# Editing a nanobody against a cupin protein

The target is a cupin domain-containing protein from the bacterial order Hyphomicrobiales.

Target sequence: MAPMSELDIEVSKTLREEIANANRRVGQTLVSESDLVKIWHINLAPGERFGFHRHELDYCWIALTSGCSRSMYSDGNAVDTEYKPGDCRVFAFADDEAIVHDLTNIGETNLAFTTIEFKGSLIPENSALA

The binder is a nanobody, a single antibody domain with three binding loops, CDR1 to CDR3.

Starting sequence: QVQLVESGGGLVQPGGSLRLSCAASGFSSRFRNNYNMGWFRQAPGQGLEAVAAIDYNGISTYYADSVKGRFTISRDNSKNTLYLQMNSLRAEDTAVYYCAAGLGLYLSSGKGYQYWGQGTLVTVSS

A model of the two together, with the target as the first chain:
Amino acid sequence: MAPMSELDIEVSKTLREEIANANRRVGQTLVSESDLVKIWHINLAPGERFGFHRHELDYCWIALTSGCSRSMYSDGNAVDTEYKPGDCRVFAFADDEAIVHDLTNIGETNLAFTTIEFKGSLIPENSALA
Amino acid sequence: QVQLVESGGGLVQPGGSLRLSCAASGFSSRFRNNYNMGWFRQAPGQGLEAVAAIDYNGISTYYADSVKGRFTISRDNSKNTLYLQMNSLRAEDTAVYYCAAGLGLYLSSGKGYQYWGQGTLVTVSS
């Protein structure tokens, strides 16, 4: 039982280190960059994992394929998502906020996205209700 | 830490009404607008059922066929609170009701919700 417990401890340490060292590359390939945006592509084969990464910029993703993913978040919770081509979501953050998560293709076909990071905040600076 | 705490459950007669609330904490002011939220229920001996859900911006909703026209989901992002107004209650609505929040795309899939409350019991009985 001690060897299995030691293996579990090492896996947990490895994941915690990956989360702590998560970089800001939010896709596999940076395909375009301007003063306003970064545009990334992701294409995952069945079972392929894109490791923990940090979202600090406002961003959106657009699904290019159908498929299924599993994302583990830095708090240990996981979310499964089903996609159809054209599905999209937009996320906005305050200055000290971040999402740190991974992305695994749990489906049987390639799963691909375009991810767009916005270099400026999507929330107006002078909002009276801010 | 994100936390969800349900309230408003209790005993009610058939045909009655209840309003459930879910207080969410640990979200940042801007980040809380990124979460879909929903109500799920589990009757004794049954699996978990999606009851109603609302997307992060409050525009898209889901309702189970069994509750359409009787239940209304709403959210108040300024109070970080989710509501379920339950009218015309029936015995089959008896269940533990759970509040959930998540970043998943589709509202009716429980796998899209990463945060869950502890539940509030609703009993509909004469």

The site centres on the target's strands and adjoining loops between Tyr73 and Ile99, together with Trp61, and mixes aromatic and charged side chains. Numbering runs sequentially along each chain rather than following an antibody scheme. All structures and outcomes here are computed predictions, not laboratory measurements.

Each variant is made from the best design so far, called the template, and is compared with it.

## Variant 1: Y106K and G112L

In CDR3, Tyr106 rests against target Glu82 and hydrogen-bonds to target Asp87, while Gly112 grazes target Val79 and Asp80. The pair of edits is predicted to be deleterious and is dropped. No reliable binding position emerges, so either the lost tyrosine contacts or the added leucine bulk could be responsible.

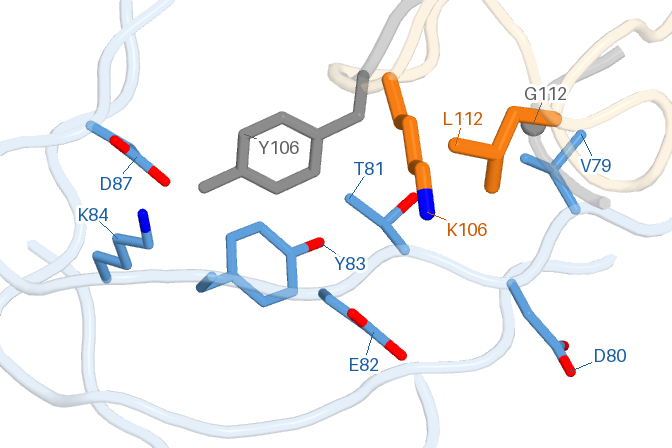
Y106K and G112L near target Asp80, Glu82 and Asp87, with old side chains gray, new ones orange and target residues blue. Throughout, dashed lines are the polar contacts of just the one model drawn; a bond that most other predictions lack is treated as absent in the text.

## Variant 2: L105I, Y106R and G112S

The same two positions change along with Leu105, which lies against target Trp61, Asp87 and Arg89. Predicted affinity is higher, and this variant becomes the template.

Ile105 keeps those partners and adds target Thr81. Arg106 retains only target Glu82, Ser112 stays marginal, and backbone hydrogen bonds to target Arg89 and Asn77 disappear elsewhere. Isoleucine may fit better, and arginine may suit the acidic surroundings, but their effects cannot be separated.

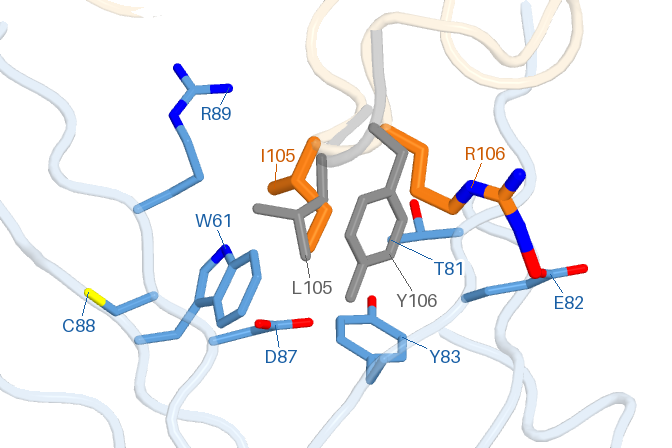
L105I and Y106R beside target Trp61, Thr81, Glu82 and Asp87.

## Variant 3: S28W, S29H and R30V

In CDR1, Ser28 hydrogen-bonds to target Glu97, which binder Ser29 and Arg30 only brush. Replacing all three brings a large predicted loss, so the template stands. The nanobody's placement becomes uncertain. Removing a hydrogen bond and a positive charge beside an acidic loop is one plausible cause.

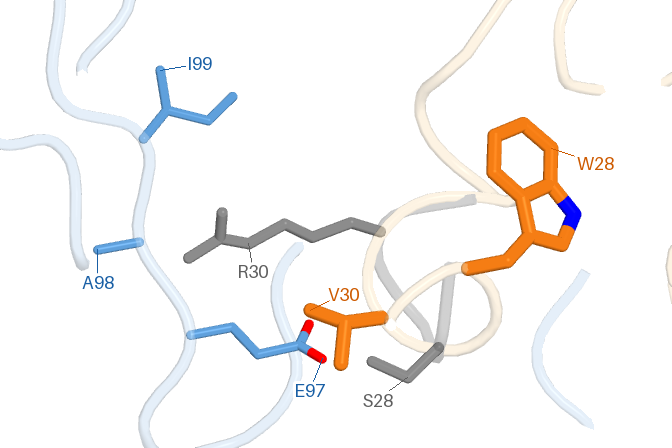
R30V and S28W, overlaid on the template's pose, near target Glu97, Ala98 and Ile99.

## Variant 4: N36D

Asn36 of CDR1 only just reaches target Arg89. With aspartate there, the nanobody is expected to be a stronger binder, and the edit is carried forward.

Asp36 forms a salt bridge with that arginine. Aspartate adds a negative charge at almost the same size, which probably outweighs the backbone hydrogen bonds to target Arg89 that binder Asn34 and Leu103 give up.

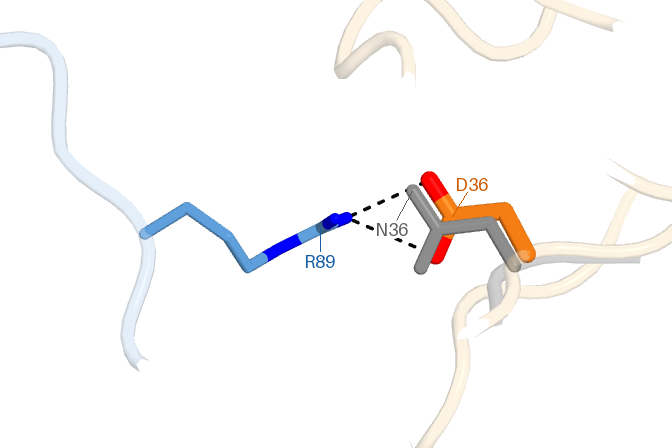
N36D beside target Arg89.

## Variant 5: R30S, S112L and Q114L

Binder Arg30 now touches target Phe93, Ala94 and Ile123, with hydrogen bonds to target Ser121 and the Phe93 backbone. In CDR3, Ser112 skims target Val79 and Asp80, and Gln114 sits against target Tyr73, Asn77 and Val79.

This variant scores far below the template and is discarded. It has no dependable pose, and with two well-connected side chains removed and a third enlarged, no single edit can be blamed.

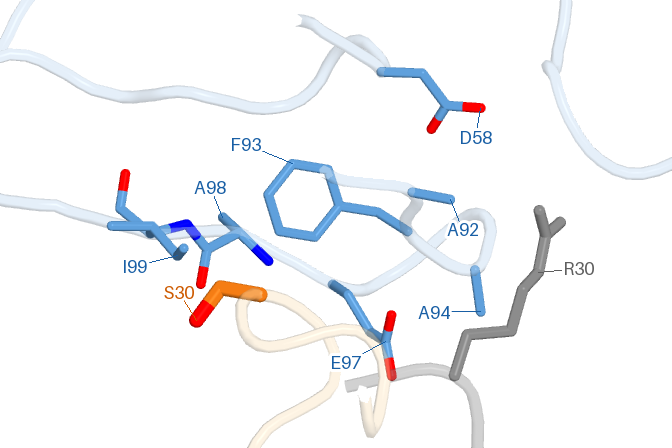
R30S, overlaid on the template's pose, near target Phe93, Ala94 and Glu97.

## Variant 6: Y115S

Tyr115, at the end of CDR3, contacts target Asp75 and Asn77 and hydrogen-bonds to the former. Predicted affinity is much lower with serine, so tyrosine stays. The complex is no longer modelled with confidence. Serine also has a hydroxyl, but probably lacks the reach and packing surface of the ring.

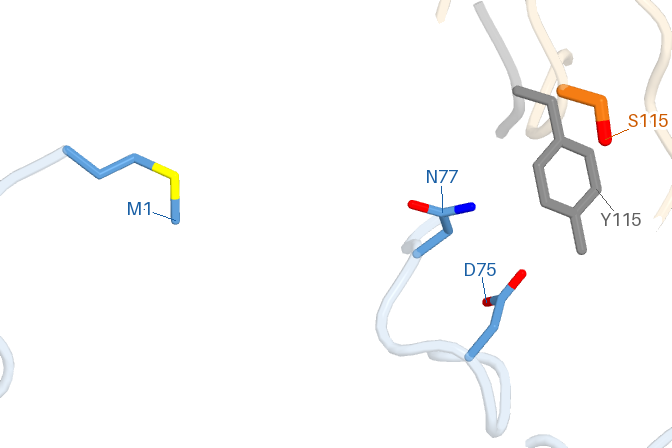
Y115S near target Asp75 and Asn77.

## Variant 7: S112M

Binder Ser112 makes only glancing contact with target Val79 and Asp80. Methionine is predicted to be strongly deleterious and is not kept. No trustworthy pose remains. Because this edit comes alone, it suggests that the position has little room for a long side chain, however sparse its contacts look.

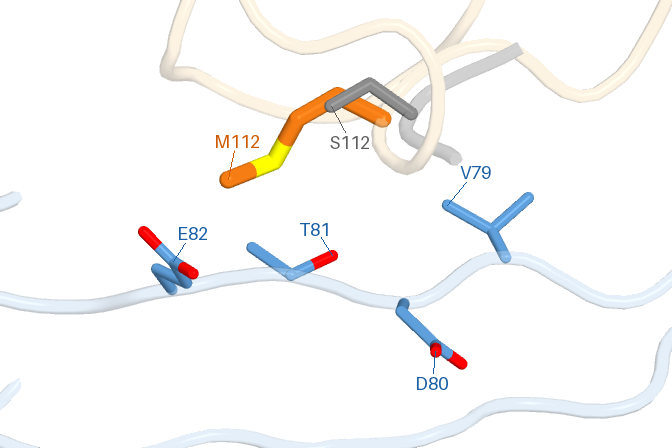
S112M beside the target strand from Val79 to Glu82.

## Variant 8: N34H

Asn34 in CDR1 leans on target Phe91 and hydrogen-bonds to the backbone of target Ala92. Histidine gives a large predicted loss, leaving the template unchanged.

His34 preserves both contacts and adds a backbone hydrogen bond to target Arg89. Binder Tyr115 gains a hydrogen bond to target Asn77, while binder Leu103 loses target Phe91. These modest changes do not explain so large a drop.

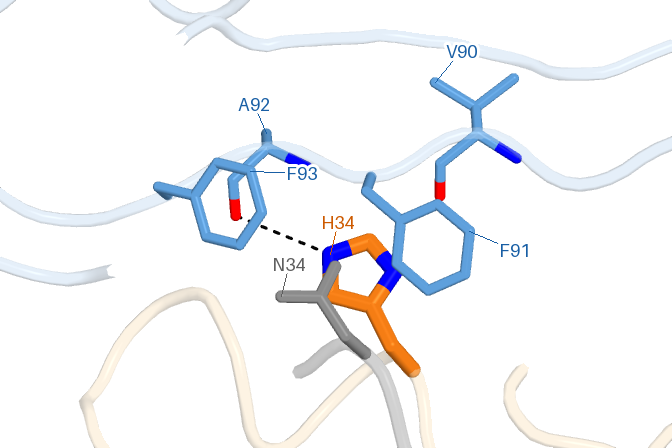
N34H beside target Phe91 and Ala92.

## Variant 9: S28R and L103Q

Ser28 of CDR1 hydrogen-bonds to target Glu97, and Leu103 of CDR3 nestles against target Tyr73 and Phe91. The variant scores above the template and replaces it.

Arg28 has no consistent partner at this stage, and Gln103 keeps only target Phe91. Elsewhere, binder Ile105 gains target Tyr83, binder Arg106 meets target Lys84, and binder Ser112 hydrogen-bonds to the target's Asp80 backbone. In exchange, Ile105 leaves target Arg89, and binder Phe31 leaves target Phe93 and Ile99. The benefit may come from CDR3 settling differently, though neither edit can claim it alone.

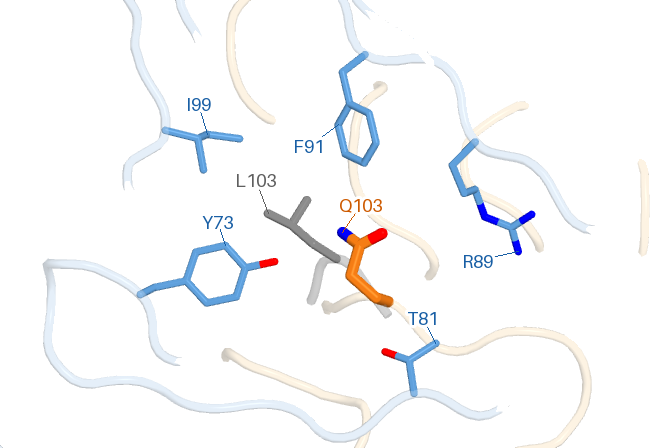
L103Q among target Tyr73, Arg89 and Phe91.

## Variant 10: F31V and S112Y

Phe31 of CDR1 currently has no stable target contact, while binder Ser112 bonds to the backbone of target Asp80. The result is expected to be a much weaker binder and is set aside. Its position on the target is unresolved. Crowding by tyrosine would agree with S112M, although F31V may contribute.

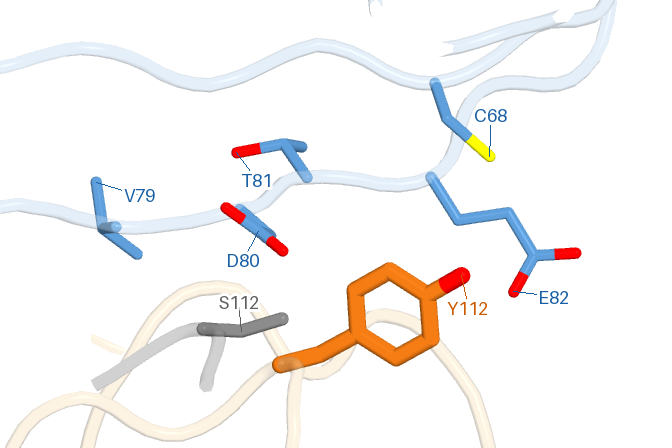
S112Y near target Val79, Asp80 and Thr81.

## Variant 11: R32K

Arg32 lies in CDR1 without a lasting partner on the target. Lysine is predicted to be neutral, and the template keeps arginine. Lys32 finds no partner either, so exchanging one long, positive side chain for another seems to change little.

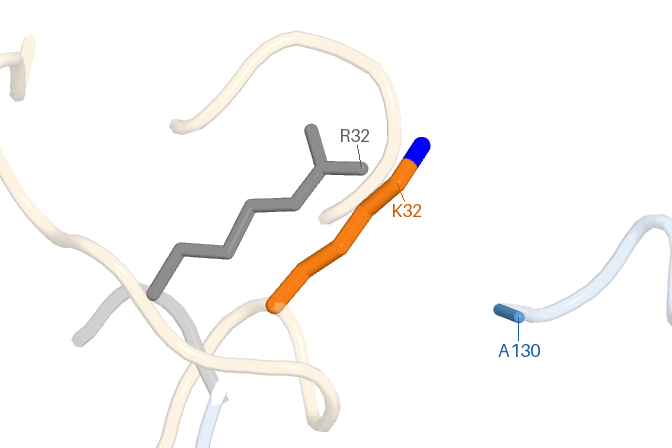
R32K shown with target Ala130.

## Variant 12: R32D, Y113R and Y115F

Binder Arg32 remains unengaged. In CDR3, Tyr113 brushes target Val79, and Tyr115 now only grazes target Asp75 and Asn77. Predicted affinity falls sharply, and none of the edits is retained. Without a reliable pose, the charge reversal, the lost ring and the lost hydroxyl are all possible causes.

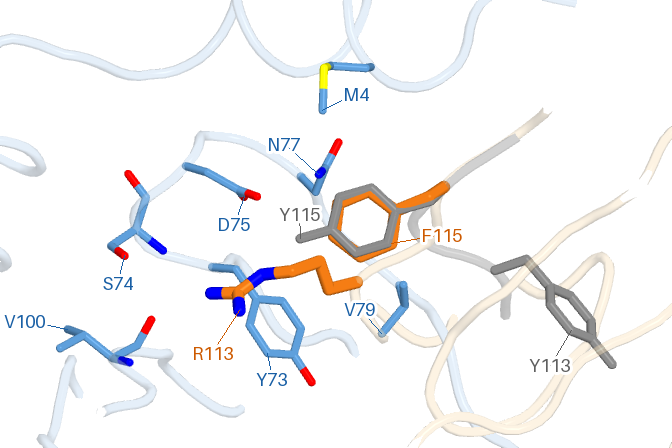
Y113R and Y115F, overlaid on the template's pose, near target Asp75, Asn77 and Val79.

## Variant 13: Y115N

Here binder Tyr115, in light contact with target Asp75 and Asn77, changes alone. The variant scores far below the template and is dropped. Asn115 holds no regular contact, and binder Ile105 loses target Tyr83. Together with Y115S, this suggests that the ring supports the shape of CDR3 in a way small polar residues cannot.

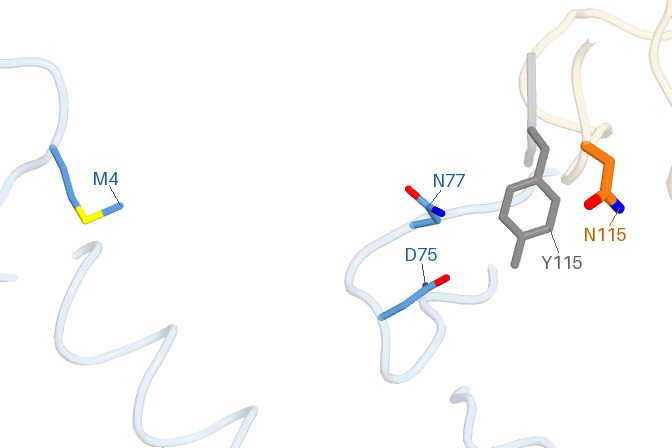
Y115N near target Met4, Asp75 and Asn77.

## Variant 14: R32I

Binder Arg32, with no persistent target contact, becomes a branched hydrophobic residue. This is a large predicted gain, and the variant becomes the template.

Ile32 has no steady partner either, but the nanobody shifts. Its Arg30 reaches target Leu129 and its Phe31 gains target Phe93 and Glu97, while its Gln103 leaves target Phe91. The effect is probably indirect: isoleucine may favor a CDR1 shape that presents its neighbours better than arginine or lysine does.

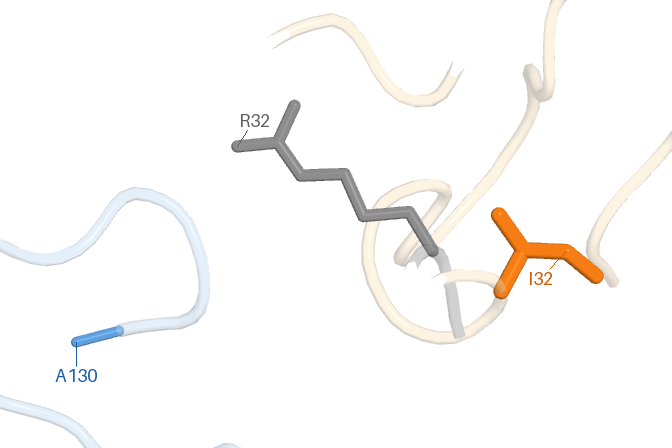
R32I shown with target Ala130.

## Variant 15: Q114I

Gln114 of CDR3 fits against target Tyr73, Asn77 and Val79, with a backbone hydrogen bond to Asn77. Isoleucine is predicted to be highly deleterious, so glutamine remains. No convincing arrangement of the complex emerges. A nonpolar side chain that branches near the backbone may fit this partly polar patch poorly.

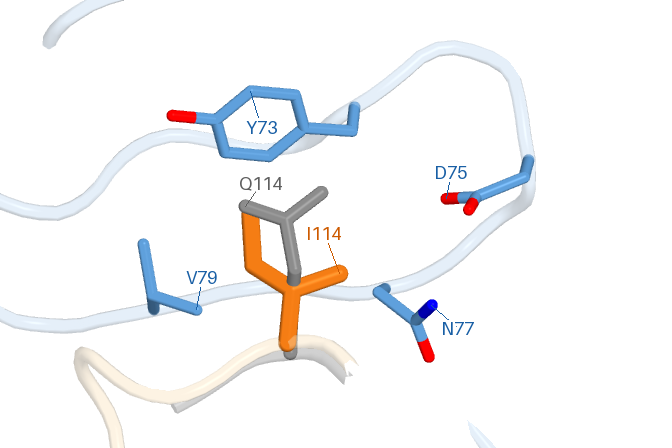
Q114I, overlaid on the template's pose, beside target Tyr73, Asn77 and Val79.

## Variant 16: F31Y and I105L

Binder Phe31 contacts target Phe93, Glu97 and Ile99, while binder Ile105 contacts target Trp61, Thr81, Tyr83 and Asp87. Predicted affinity is lower, and both edits are left behind.

The pose shifts. Tyr31 touches target Phe93, Ala94, Ile123 and Leu129 and hydrogen-bonds to the Ala94 backbone, while binder Arg30 loses target Leu129. Leu105 keeps the isoleucine's partners and adds target Arg89. The contacts offer no clear explanation, a reminder that more of them need not mean a better fit.

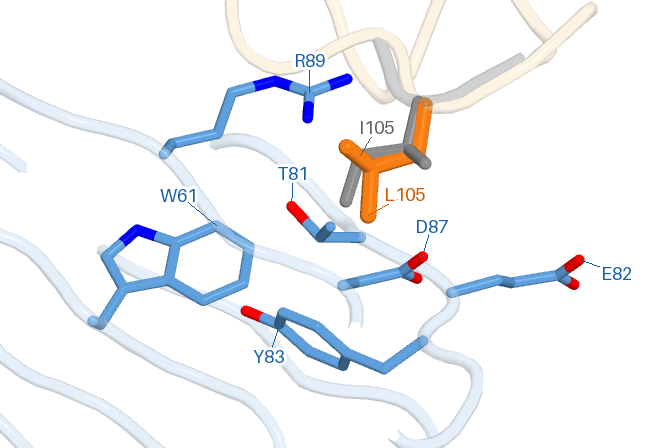
I105L among target Trp61, Tyr83, Asp87 and Arg89.

## Variant 17: G110K and S112Y

In CDR3, Gly110 lightly touches target Met4, and Ser112 hydrogen-bonds to the backbone of target Asp80. The pair produces a large predicted loss and is rejected. The nanobody cannot be placed with confidence. Bulk at position 112 is again a likely cause, though replacing a flexible glycine could also strain the loop.

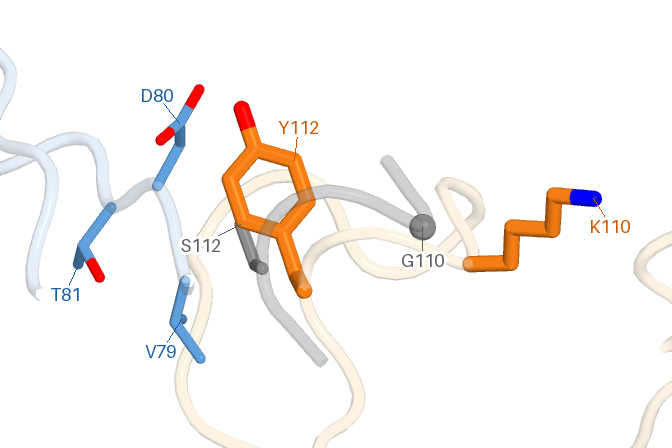
S112Y and G110K near target Val79, Asp80 and Thr81.

## The final design

The best design is variant 14, which carries S28R, R32I, N36D, L103Q, L105I, Y106R and G112S. It is expected to be a much stronger binder than the starting nanobody, and its interface is modelled with confidence.

Final sequence: QVQLVESGGGLVQPGGSLRLSCAASGFRSRFINNYDMGWFRQAPGQGLEAVAAIDYNGISTYYADSVKGRFTISRDNSKNTLYLQMNSLRAEDTAVYYCAAGQGIRLSSGKSYQYWGQGTLVTVSS

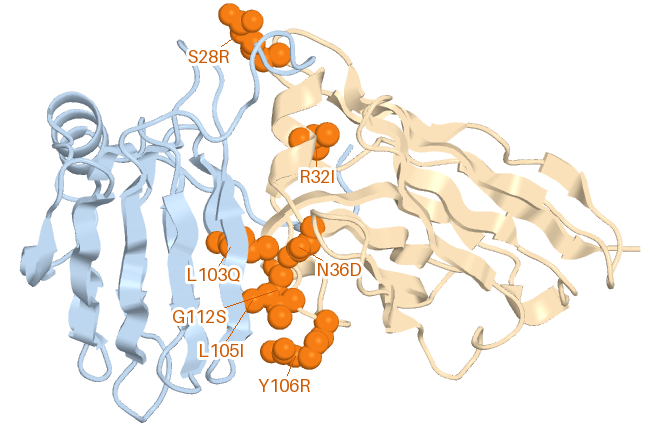
The whole final complex, with the target pale blue, the binder pale orange and side chains that differ from the start as orange spheres.

## What this target wants from a binder

The predictions favor negative charge around target Arg89, which forms salt bridges with binder Asp36 and Asp55 and lies against binder Tyr56. In CDR1, they favor Asn34 over histidine beside target Phe91, and isoleucine over a positive residue at position 32. Binder Phe31 supplies a ring against target Phe93 and Ile99. Binder Arg28 ends up in a salt bridge with target Asp96, although its own contribution is never isolated.

In CDR3, the favored design sets hydrophobic Ile105 against target Trp61 and Tyr83, hydrogen-bonds Gln103 to target Trp61, and pairs Arg106 with target Asp87 despite the like charge of nearby target Lys84. All three come from combined edits. Binder Lys111 and Ser112 hold the backbone of target Asp80, and binder Gln114 covers target Tyr73, Asn77 and Val79.

The predictions argue against bulk at binder position 112, a branched hydrophobic residue at 114, and a small polar residue at 115. They also favor close attention to positions with little direct contact, since single edits at 32, 112 and 115 each have a large computed effect.